# Side-chain swaps in a minibinder against ribosomal protein uL24

The target was uL24, a protein of the large ribosomal subunit. The site spread over several of its strands, the neighbouring loops and a short helical turn, and it offered a mixture of hydrophobic, polar and charged side chains. The binder was a 73-residue miniprotein with two helices joined by a loop.

Target sequence: MKVHKGDMVLVISGPDKGAKGQVIAAFPKTEKVLVEGVNRIKKHVANSAPERGAESGGIVTQEAPIHVSNVMVIDSDGNPTRVGYRFDENGKKVRVSRRNGKDI

Starting binder: QLTRADIAKAYADQARFTYRFVQELREEGDGEMSEKEGVELFDYFMRRFLRQIRELLEKQEKEEKKKKKKKHQ

Modelled complex:
């Protein structure tokens, strides 16, 4: 999968378009990633002592996975890029930024 | 508005939810996520939850101080 745990990514579609975050988990089989601060679902924290006219309780959020088609990897220069590949001295495939030619 | 009892219950509920959420993600990935990685993800979510609770309590405390000042003016 072109996106790995630890990558910085830019969200390019959906409700979080424009957000940047680090990939905290990757799920290659389903082509999904968890991105810090992205695709947050709201959860309500119960408030046993509400005040009149005050906002109801507390709201916390938790990230849920998004599909990798919704992100671009950010390269060493801090710019969104398509992922390319090269072969190293051992013949192993290594990801590179197609934008700046450097390893990701 | 949030009491200590509210926070204790919210923490327990969040821990149970997050444990199941991480386990479901591990099962969906067909074992691609190791147990250690699962624990790390659980810890990430719980640390974030506690940070958000701390922020809610700080906001609540500031609002209560403002109300006390208005009563005494």
């Amino acid at each position: 999968m072109k996106v790995h745990k630890g990558d910085m990514v830019l969200v390019i579609s959906g409700p979080d378009k424009g957000a940047k975050g680090q990939v905290i988990a990757a799920f290659p089989k389903t082509e999904k990633v968890l991105v810090e601060g992205v695709n947050r679902i709201k959860k309500h924290v119960a408030n046993s002592a509400p005040e009149r006219g005050a906002e109801s309780g507390g709201i916390v959020t938790q990230e849920a996975p998004i599909h990798v088609s919704n992100v671009m990897v950010i390269d060493s220069d801090g710019n969104p890029t398509r992922v390319g590949y090269r072969f190293d001295e051992n013949g192993k495939k290594v990801r590179v930024s197609r934008r700046n030619g450097k390893d990701i | 508005q949030l009491t200590r009892a509210d926070i204790a219950k919210a923490y327990a509920d969040q821990a149970r939810f997050t444990y199941r959420f991480v386990q479901e993600l591990r099962e969906e990935g067909d074992g691609e996520m190791s147990e250690k990685e699962g624990v790390e993800l659980f810890d990430y979510f719980m640390r974030r939850f506690l940070r958000q609770i701390r922020e809610l309590l700080e906001k609540q405390e500031k609002e209560e101080k403002k109300k006390k000042k208005k009563k005494h003016q």

All structures and binding changes described here were computed predictions, and none was measured. Each mutant was built on the best design so far, called the reference, and compared with it. Every swap was in the binder.

## p.Asp6Glu, p.Phe21Leu and p.Glu40Met

The binder was altered by p.Asp6Glu, p.Phe21Leu and p.Glu40Met, and its predicted grip loosened. Asp6, in the first helix, had hydrogen-bonded to target Ser48, including its backbone, whereas the longer glutamate only grazed that loop. Met40, in the second helix, gave up a salt bridge to target Lys5, and position 21 made light contact either way. The lost polar contacts were plausible causes, though the swaps could not be separated.

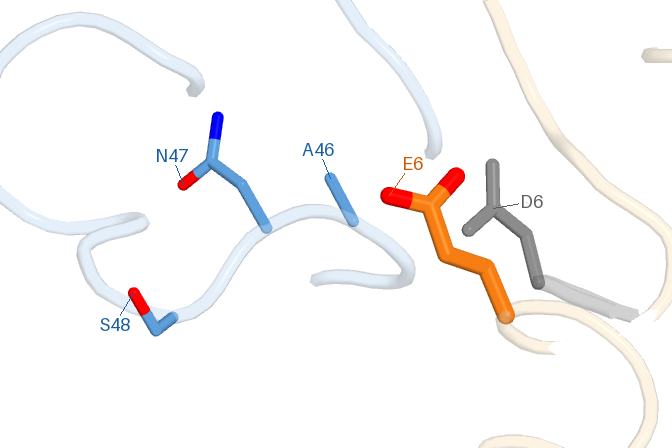
The p.Asp6Glu swap beside target Ala46, Asn47 and Ser48, with the old side chain gray, the new one orange and target residues blue. In every panel, a dashed line is a polar contact in that particular model; the text counts only contacts that most of the models share.

## p.Tyr44Ala

The predicted change in binding for p.Tyr44Ala was a decrease. From the second helix, Tyr44 had rested against target Ile24 and Glu63 and hydrogen-bonded to the latter. Alanine had neither ring nor hydroxyl to offer, which probably explained why the mutant could not be placed reliably on the target.

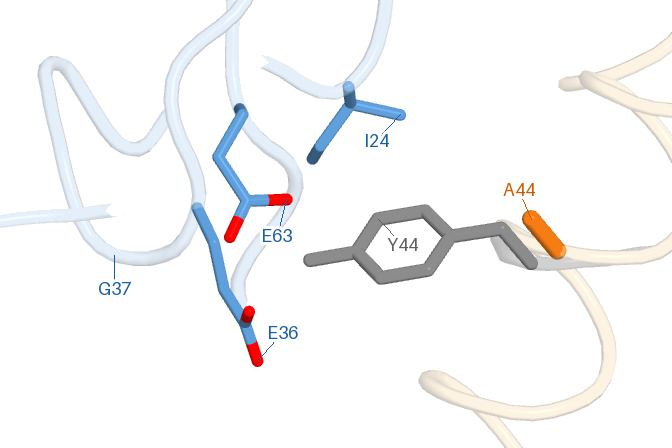
The p.Tyr44Ala swap with target Ile24, Glu36, Gly37 and Glu63.

## p.Gln52Ile

With p.Gln52Ile, modelled affinity fell below that of the reference. Gln52, further along the second helix, had lain against target Val60 while hydrogen-bonding to Thr61, backbone included. Isoleucine preserved the packing alone. Binder Arg48 picked up a bond to the Thr61 backbone, but this apparently did not replace what the amide had supplied.

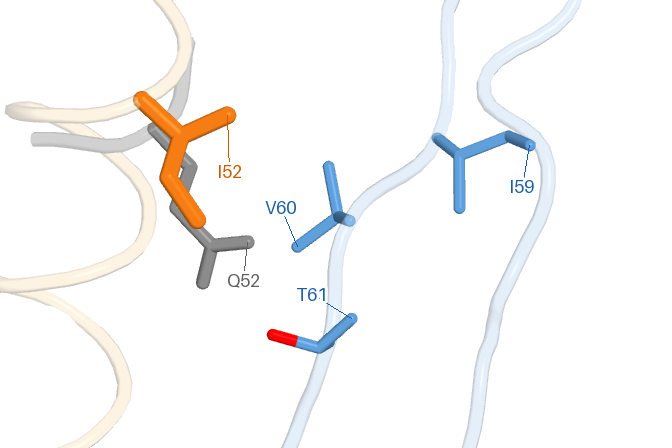
The p.Gln52Ile swap with target Ile59, Val60 and Thr61.

## p.Thr3Ser, p.Arg4Pro and p.Gln14His

Introducing p.Thr3Ser, p.Arg4Pro and p.Gln14His left the predicted grip about as it was. Position 3 only brushed target Ser48, and position 4 had no stable partner before or after. In the first helix, His14 lost glutamine's packing against target Lys43 but kept the hydrogen bond to Gln62, consistent with an imidazole standing in for an amide. The swaps were not retained.

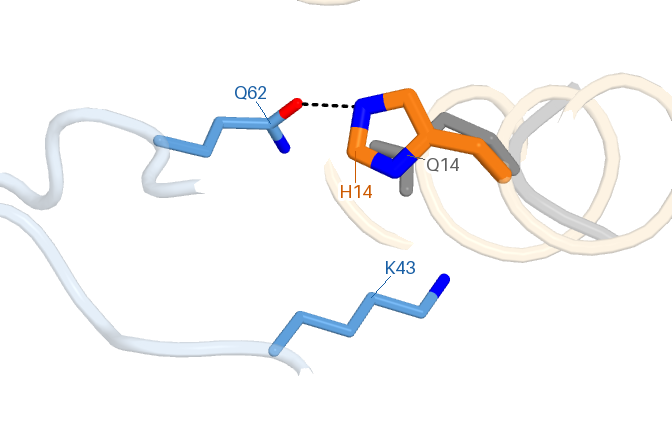
The p.Gln14His swap with target Lys43 and Gln62.

## p.Asp6Glu, p.Phe17Ile and p.Lys67Phe

For p.Asp6Glu, p.Phe17Ile and p.Lys67Phe, the computed result was a large decrease in binding. The original residues had provided hydrogen bonds to target Ser48, an aromatic ring against Lys43 and Gln62, and a salt bridge to Glu51, respectively. No dependable binding mode emerged, so the damage could not be traced to any one swap.

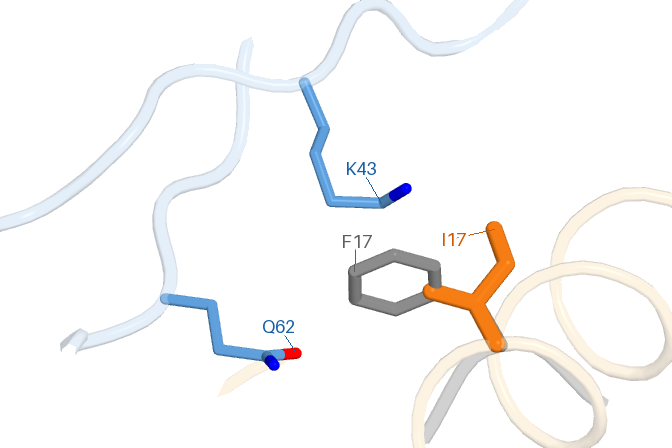
The p.Phe17Ile swap with target Lys43 and Gln62, the mutant superimposed on the reference pose.

## p.Lys9Arg, p.Thr18Ser and p.Leu56Ile

With p.Lys9Arg, p.Thr18Ser and p.Leu56Ile, predicted affinity improved over the reference. In the first helix, Arg9 reached lightly toward target Ala46 and Ser48, where lysine had found no lasting contact. Ser18 hydrogen-bonded to target Gln62, which threonine had merely skimmed, and Ile56 sat against Gly58 as leucine had. The new hydrogen bond was an attractive explanation, but it was never tested alone. All three swaps were carried forward in the new reference.

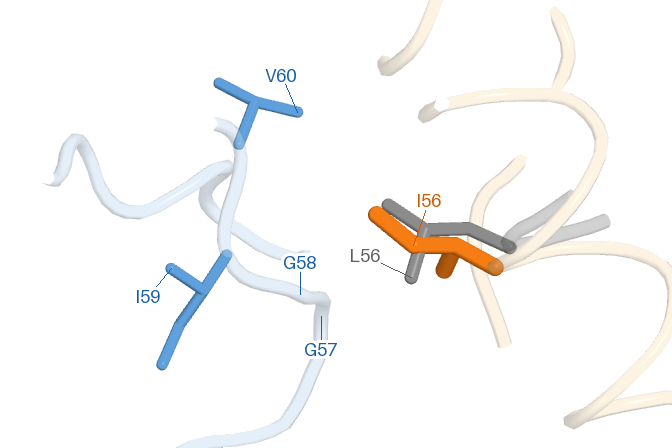
The p.Leu56Ile swap with target Gly57, Gly58, Ile59 and Val60.

## p.Ala10Pro, p.Asp30Glu and p.Gln60Met

The next mutant carried p.Ala10Pro, p.Asp30Glu and p.Gln60Met, and its modelled hold was much weaker. Pro10 pressed closer to target Val45, but proline lacks the backbone NH that a helix needs. Nearby, binder Leu2 lost its packing and Asp6 its bond to the target's Ser48 backbone. In the connecting loop, Glu30 failed to keep aspartate's salt bridge to target Lys29, while position 60 stayed marginal. Both helix distortion and the missing ion pair may have contributed.

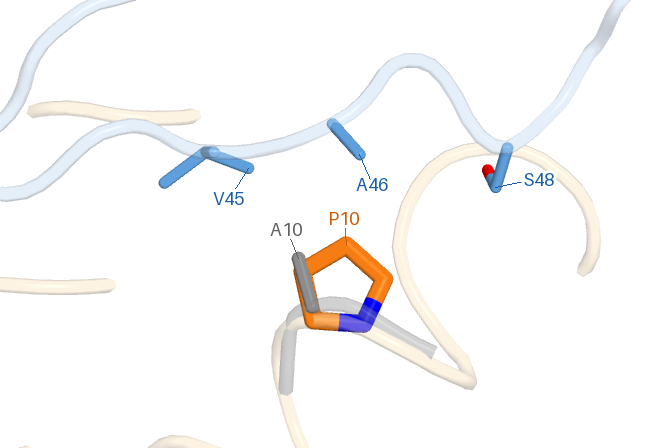
The p.Ala10Pro swap with target Val45, Ala46 and Ser48.

## p.Gln14Asn

The predicted effect of p.Gln14Asn was a steep drop in binding. Shortened by one methylene, the amide hydrogen-bonded to target Lys43 instead of Gln62. Reach may have mattered, but this exchange of partners did not by itself explain so large a loss.

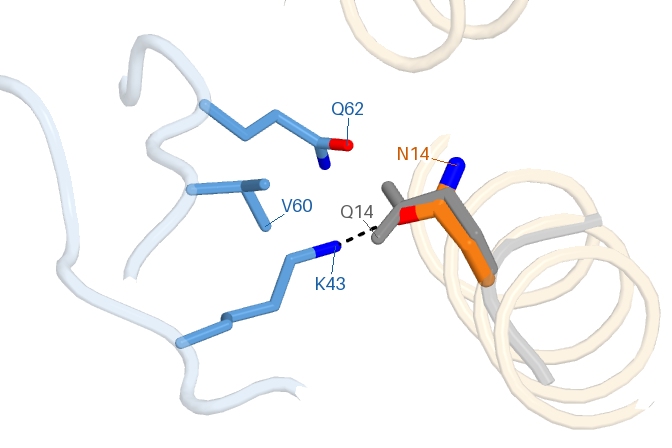
The p.Gln14Asn swap with target Lys43, Val60 and Gln62.

## p.Lys67Arg

Expected affinity diminished with p.Lys67Arg. Late in the second helix, Lys67 had paired with target Glu51 in the starting design, but it had no persistent partner in the current reference, and neither did arginine. The contacts left this result unexplained.

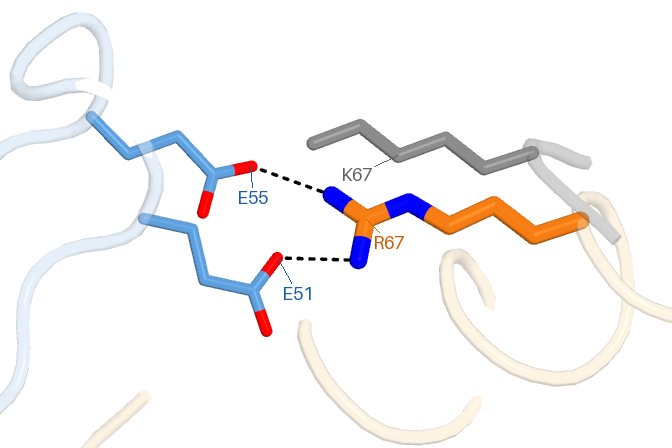
The p.Lys67Arg swap with target Glu51 and Glu55.

## p.Leu41Met

Changing the binder by p.Leu41Met greatly loosened its predicted grip. Leu41, in the second helix, had covered a hydrophobic patch formed by target Ile24, Ala25 and Leu34. Methionine held only Leu34, and binder Glu32 also lost its contacts with target Lys29. Branched leucine seemed to fit this patch better than a flexible, linear chain.

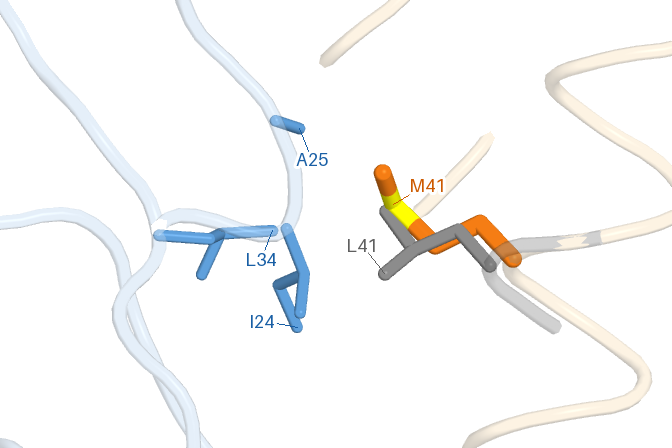
The p.Leu41Met swap with target Ile24, Ala25 and Leu34.

## p.Leu41Asp

For p.Leu41Asp, the computed change in binding was a large decrease. No trustworthy pose was found. A carboxylate is costly to strip of water, and the nonpolar target patch that leucine had occupied presumably offered nothing in return.

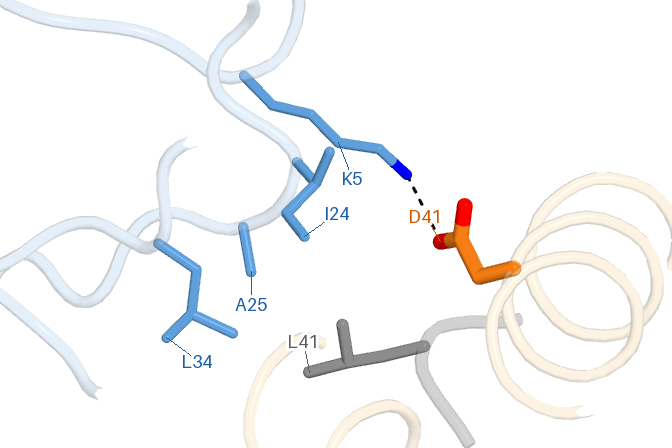
The p.Leu41Asp swap with target Lys5, Ile24, Ala25 and Leu34.

## p.Asp6Tyr, p.Asp30Glu and p.Met33Phe

With p.Asp6Tyr, p.Asp30Glu and p.Met33Phe, predicted affinity fell far below the reference. The swaps replaced the small hydrogen-bonding partner of target Ser48, lengthened the acid paired with Lys29, and put a rigid ring where the loop's methionine had met Phe27. Both ends of the interface changed at once, and the pose was too uncertain to show which mattered.

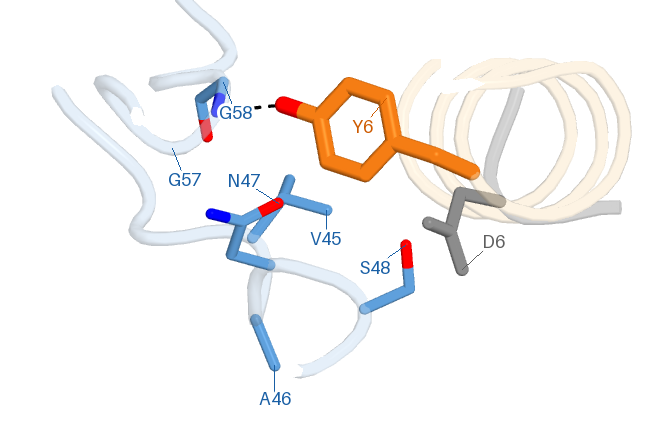
The p.Asp6Tyr swap with target Val45, Ala46, Asn47, Ser48, Gly57 and Gly58.

## p.Tyr44Ile

The swap p.Tyr44Ile weakened the modelled grip. Isoleucine still met target Ile24 but lost tyrosine's packing and hydrogen bond with Glu63, and binder Glu40 parted from target Lys5. Together with the alanine mutant, this suggested that the position needed tyrosine's reach and polar tip as well as hydrophobic bulk.

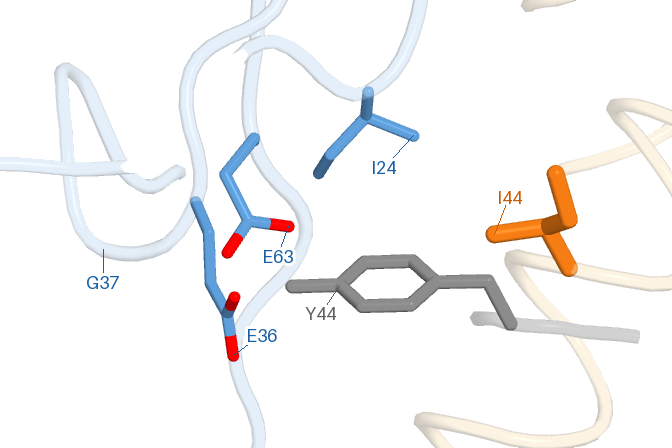
The p.Tyr44Ile swap with target Ile24, Glu36, Gly37 and Glu63.

## p.Gln1Met, p.Gln14Asp and p.Arg48Ser

Predicted binding showed essentially no change for p.Gln1Met, p.Gln14Asp and p.Arg48Ser. Position 1 remained peripheral. Asp14 traded the hydrogen bond to target Gln62 for a salt bridge to Lys43. In the second helix, Ser48 gave up arginine's salt bridges to target Glu36 and Glu63, but replaced a like-charge encounter with target Arg40 by a hydrogen bond. Gains and losses may have cancelled, and the reference stayed. Since aspartate is as short as asparagine, length alone could not account for the earlier result at position 14.

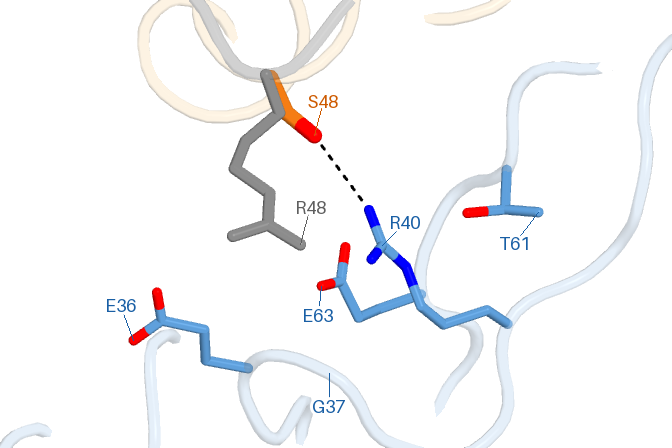
The p.Arg48Ser swap with target Glu36, Gly37, Arg40, Thr61 and Glu63.

## p.Leu25Tyr, p.Phe45Tyr and p.Ile53Ala

Computed affinity was much diminished with p.Leu25Tyr, p.Phe45Tyr and p.Ile53Ala. Tyr25, in the first helix, kept leucine's contacts with target Phe27 and Pro65. In the second, Tyr45 stayed against target Gln62 and added packing on Ile24 and a hydrogen bond to Glu63, while position 53 made only glancing contact either way. Binder Gln14 and Phe21 changed partners, hinting that the extra bulk had disturbed the fit, but the contacts gave no clear cause.

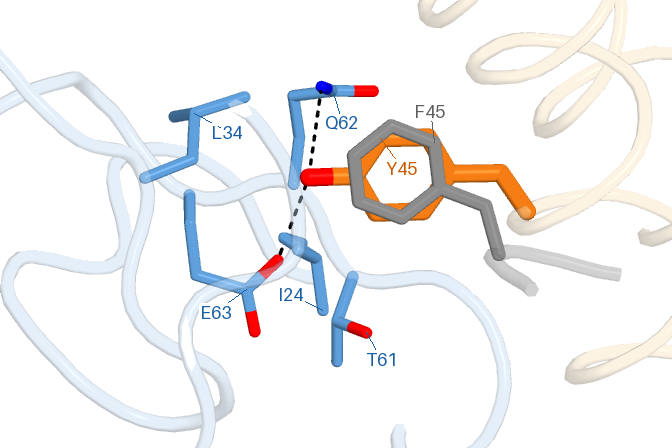
The p.Phe45Tyr swap with target Ile24, Leu34, Thr61, Gln62 and Glu63.

## p.Glu28Met, p.Tyr44His and p.Gln60Met

The binder next received p.Glu28Met, p.Tyr44His and p.Gln60Met, and its predicted hold slackened sharply. Met28, in the first helix, settled against target Phe27 and Pro65, where glutamate had only skirted Lys29. His44 bonded to target Glu36 and abandoned Ile24 and Glu63, and Met60 lost a faint contact with Gly57. The whole pose shifted, costing contacts at binder Leu2 and Asp6. Removing Tyr44 was a likely contributor, given the single swaps there.

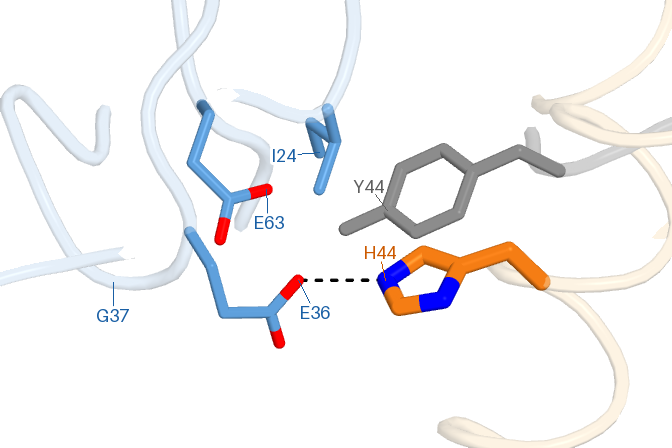
The p.Tyr44His swap with target Ile24, Glu36, Gly37 and Glu63.

## p.Leu2Asn

The modelled change in binding for p.Leu2Asn was a large decrease. Although it lay in the N-terminal tail, Leu2 had nestled against target Val45 and Gly57. Polar asparagine left both and scarcely reached Ser48, suggesting that leucine had served as a hydrophobic anchor for this end of the binder.

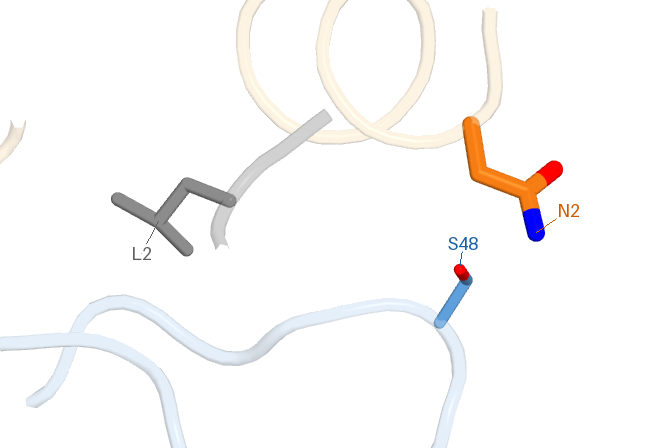
The p.Leu2Asn swap with target Ser48, the old binder superimposed on the new pose.

## p.Phe21Met

With p.Phe21Met, predicted affinity rose above the reference. Methionine lay against target Ala64, as the ring had. Binder Phe45 gained packing on target Leu34 and Leu2 moved from Gly57 to Asn47, while Leu41 lost Ile24. A slimmer, flexible side chain may have let the helices settle more comfortably, though the contacts showed no obvious net gain. This mutant became the reference.

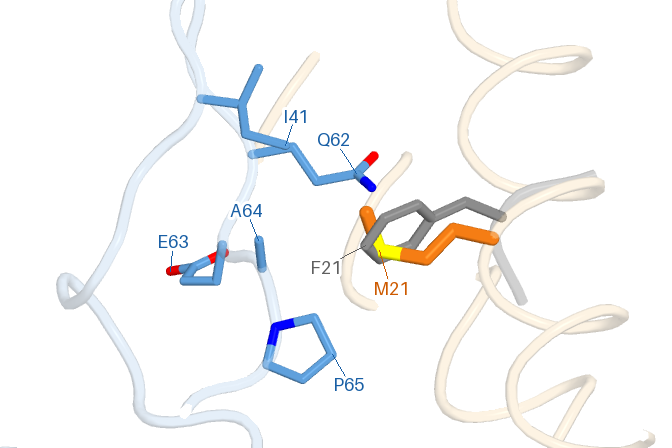
The p.Phe21Met swap with target Ile41, Gln62, Glu63, Ala64 and Pro65.

## p.Glu32Arg, p.Phe45Leu and p.Ile56Ala

Altering the binder by p.Glu32Arg, p.Phe45Leu and p.Ile56Ala greatly weakened its expected grip. In the loop, Glu32 had lain against target Phe27 and Pro28 and bonded to the Lys29 backbone. Phe45 had covered target Leu34 and Gln62, and Ile56 had covered Gly58. Reversing a charge beside a lysine and trimming hydrophobic side chains could each have hurt, but without a credible pose this remained conjecture.

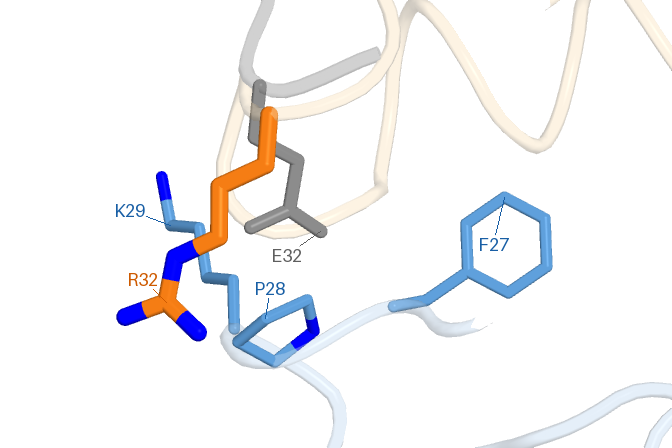
The p.Glu32Arg swap with target Phe27, Pro28 and Lys29, the mutant superimposed on the reference pose.

## The final design and what the target favored

The best design combined p.Lys9Arg, p.Thr18Ser, p.Phe21Met and p.Leu56Ile. It was predicted to bind far better than the starting binder, with a confidently modelled interface.

Final binder: QLTRADIARAYADQARFSYRMVQELREEGDGEMSEKEGVELFDYFMRRFLRQIREILEKQEKEEKKKKKKKHQ

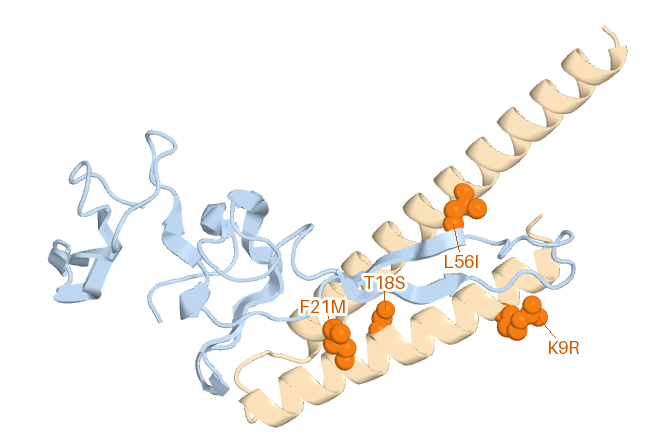
The final complex, with the target pale blue, the binder pale orange and side chains that differ from the start as orange spheres.

The predictions favored well-fitted hydrophobic side chains at separate points on the target. Single swaps supported leucine at binder position 41 over target Ala25 and Leu34, leucine at position 2 against Val45, and methionine at position 21 beside Ala64. Binder Phe17, Leu25, Met33, Phe45, Phe49 and Ile56 supplied further packing, though none was tested alone.

Among polar contacts, the predictions favored Tyr44 spanning target Ile24 and Glu63, and Gln52 bonding to Thr61. Binder Gln14 and Ser18 both engaged target Gln62, and position 14 tolerated histidine or aspartate in combination with other swaps. Short acids at binder positions 6 and 30 appeared to suit target Ser48 and Lys29, although that evidence came only from combined swaps.

The predictions disfavored polar residues at the leucine anchors, methionine at 41, asparagine at 14, arginine at 67 and, less certainly, proline in the middle of the first helix. They also argued against replacing Tyr44 or Gln52 with side chains that could pack but could not hydrogen-bond.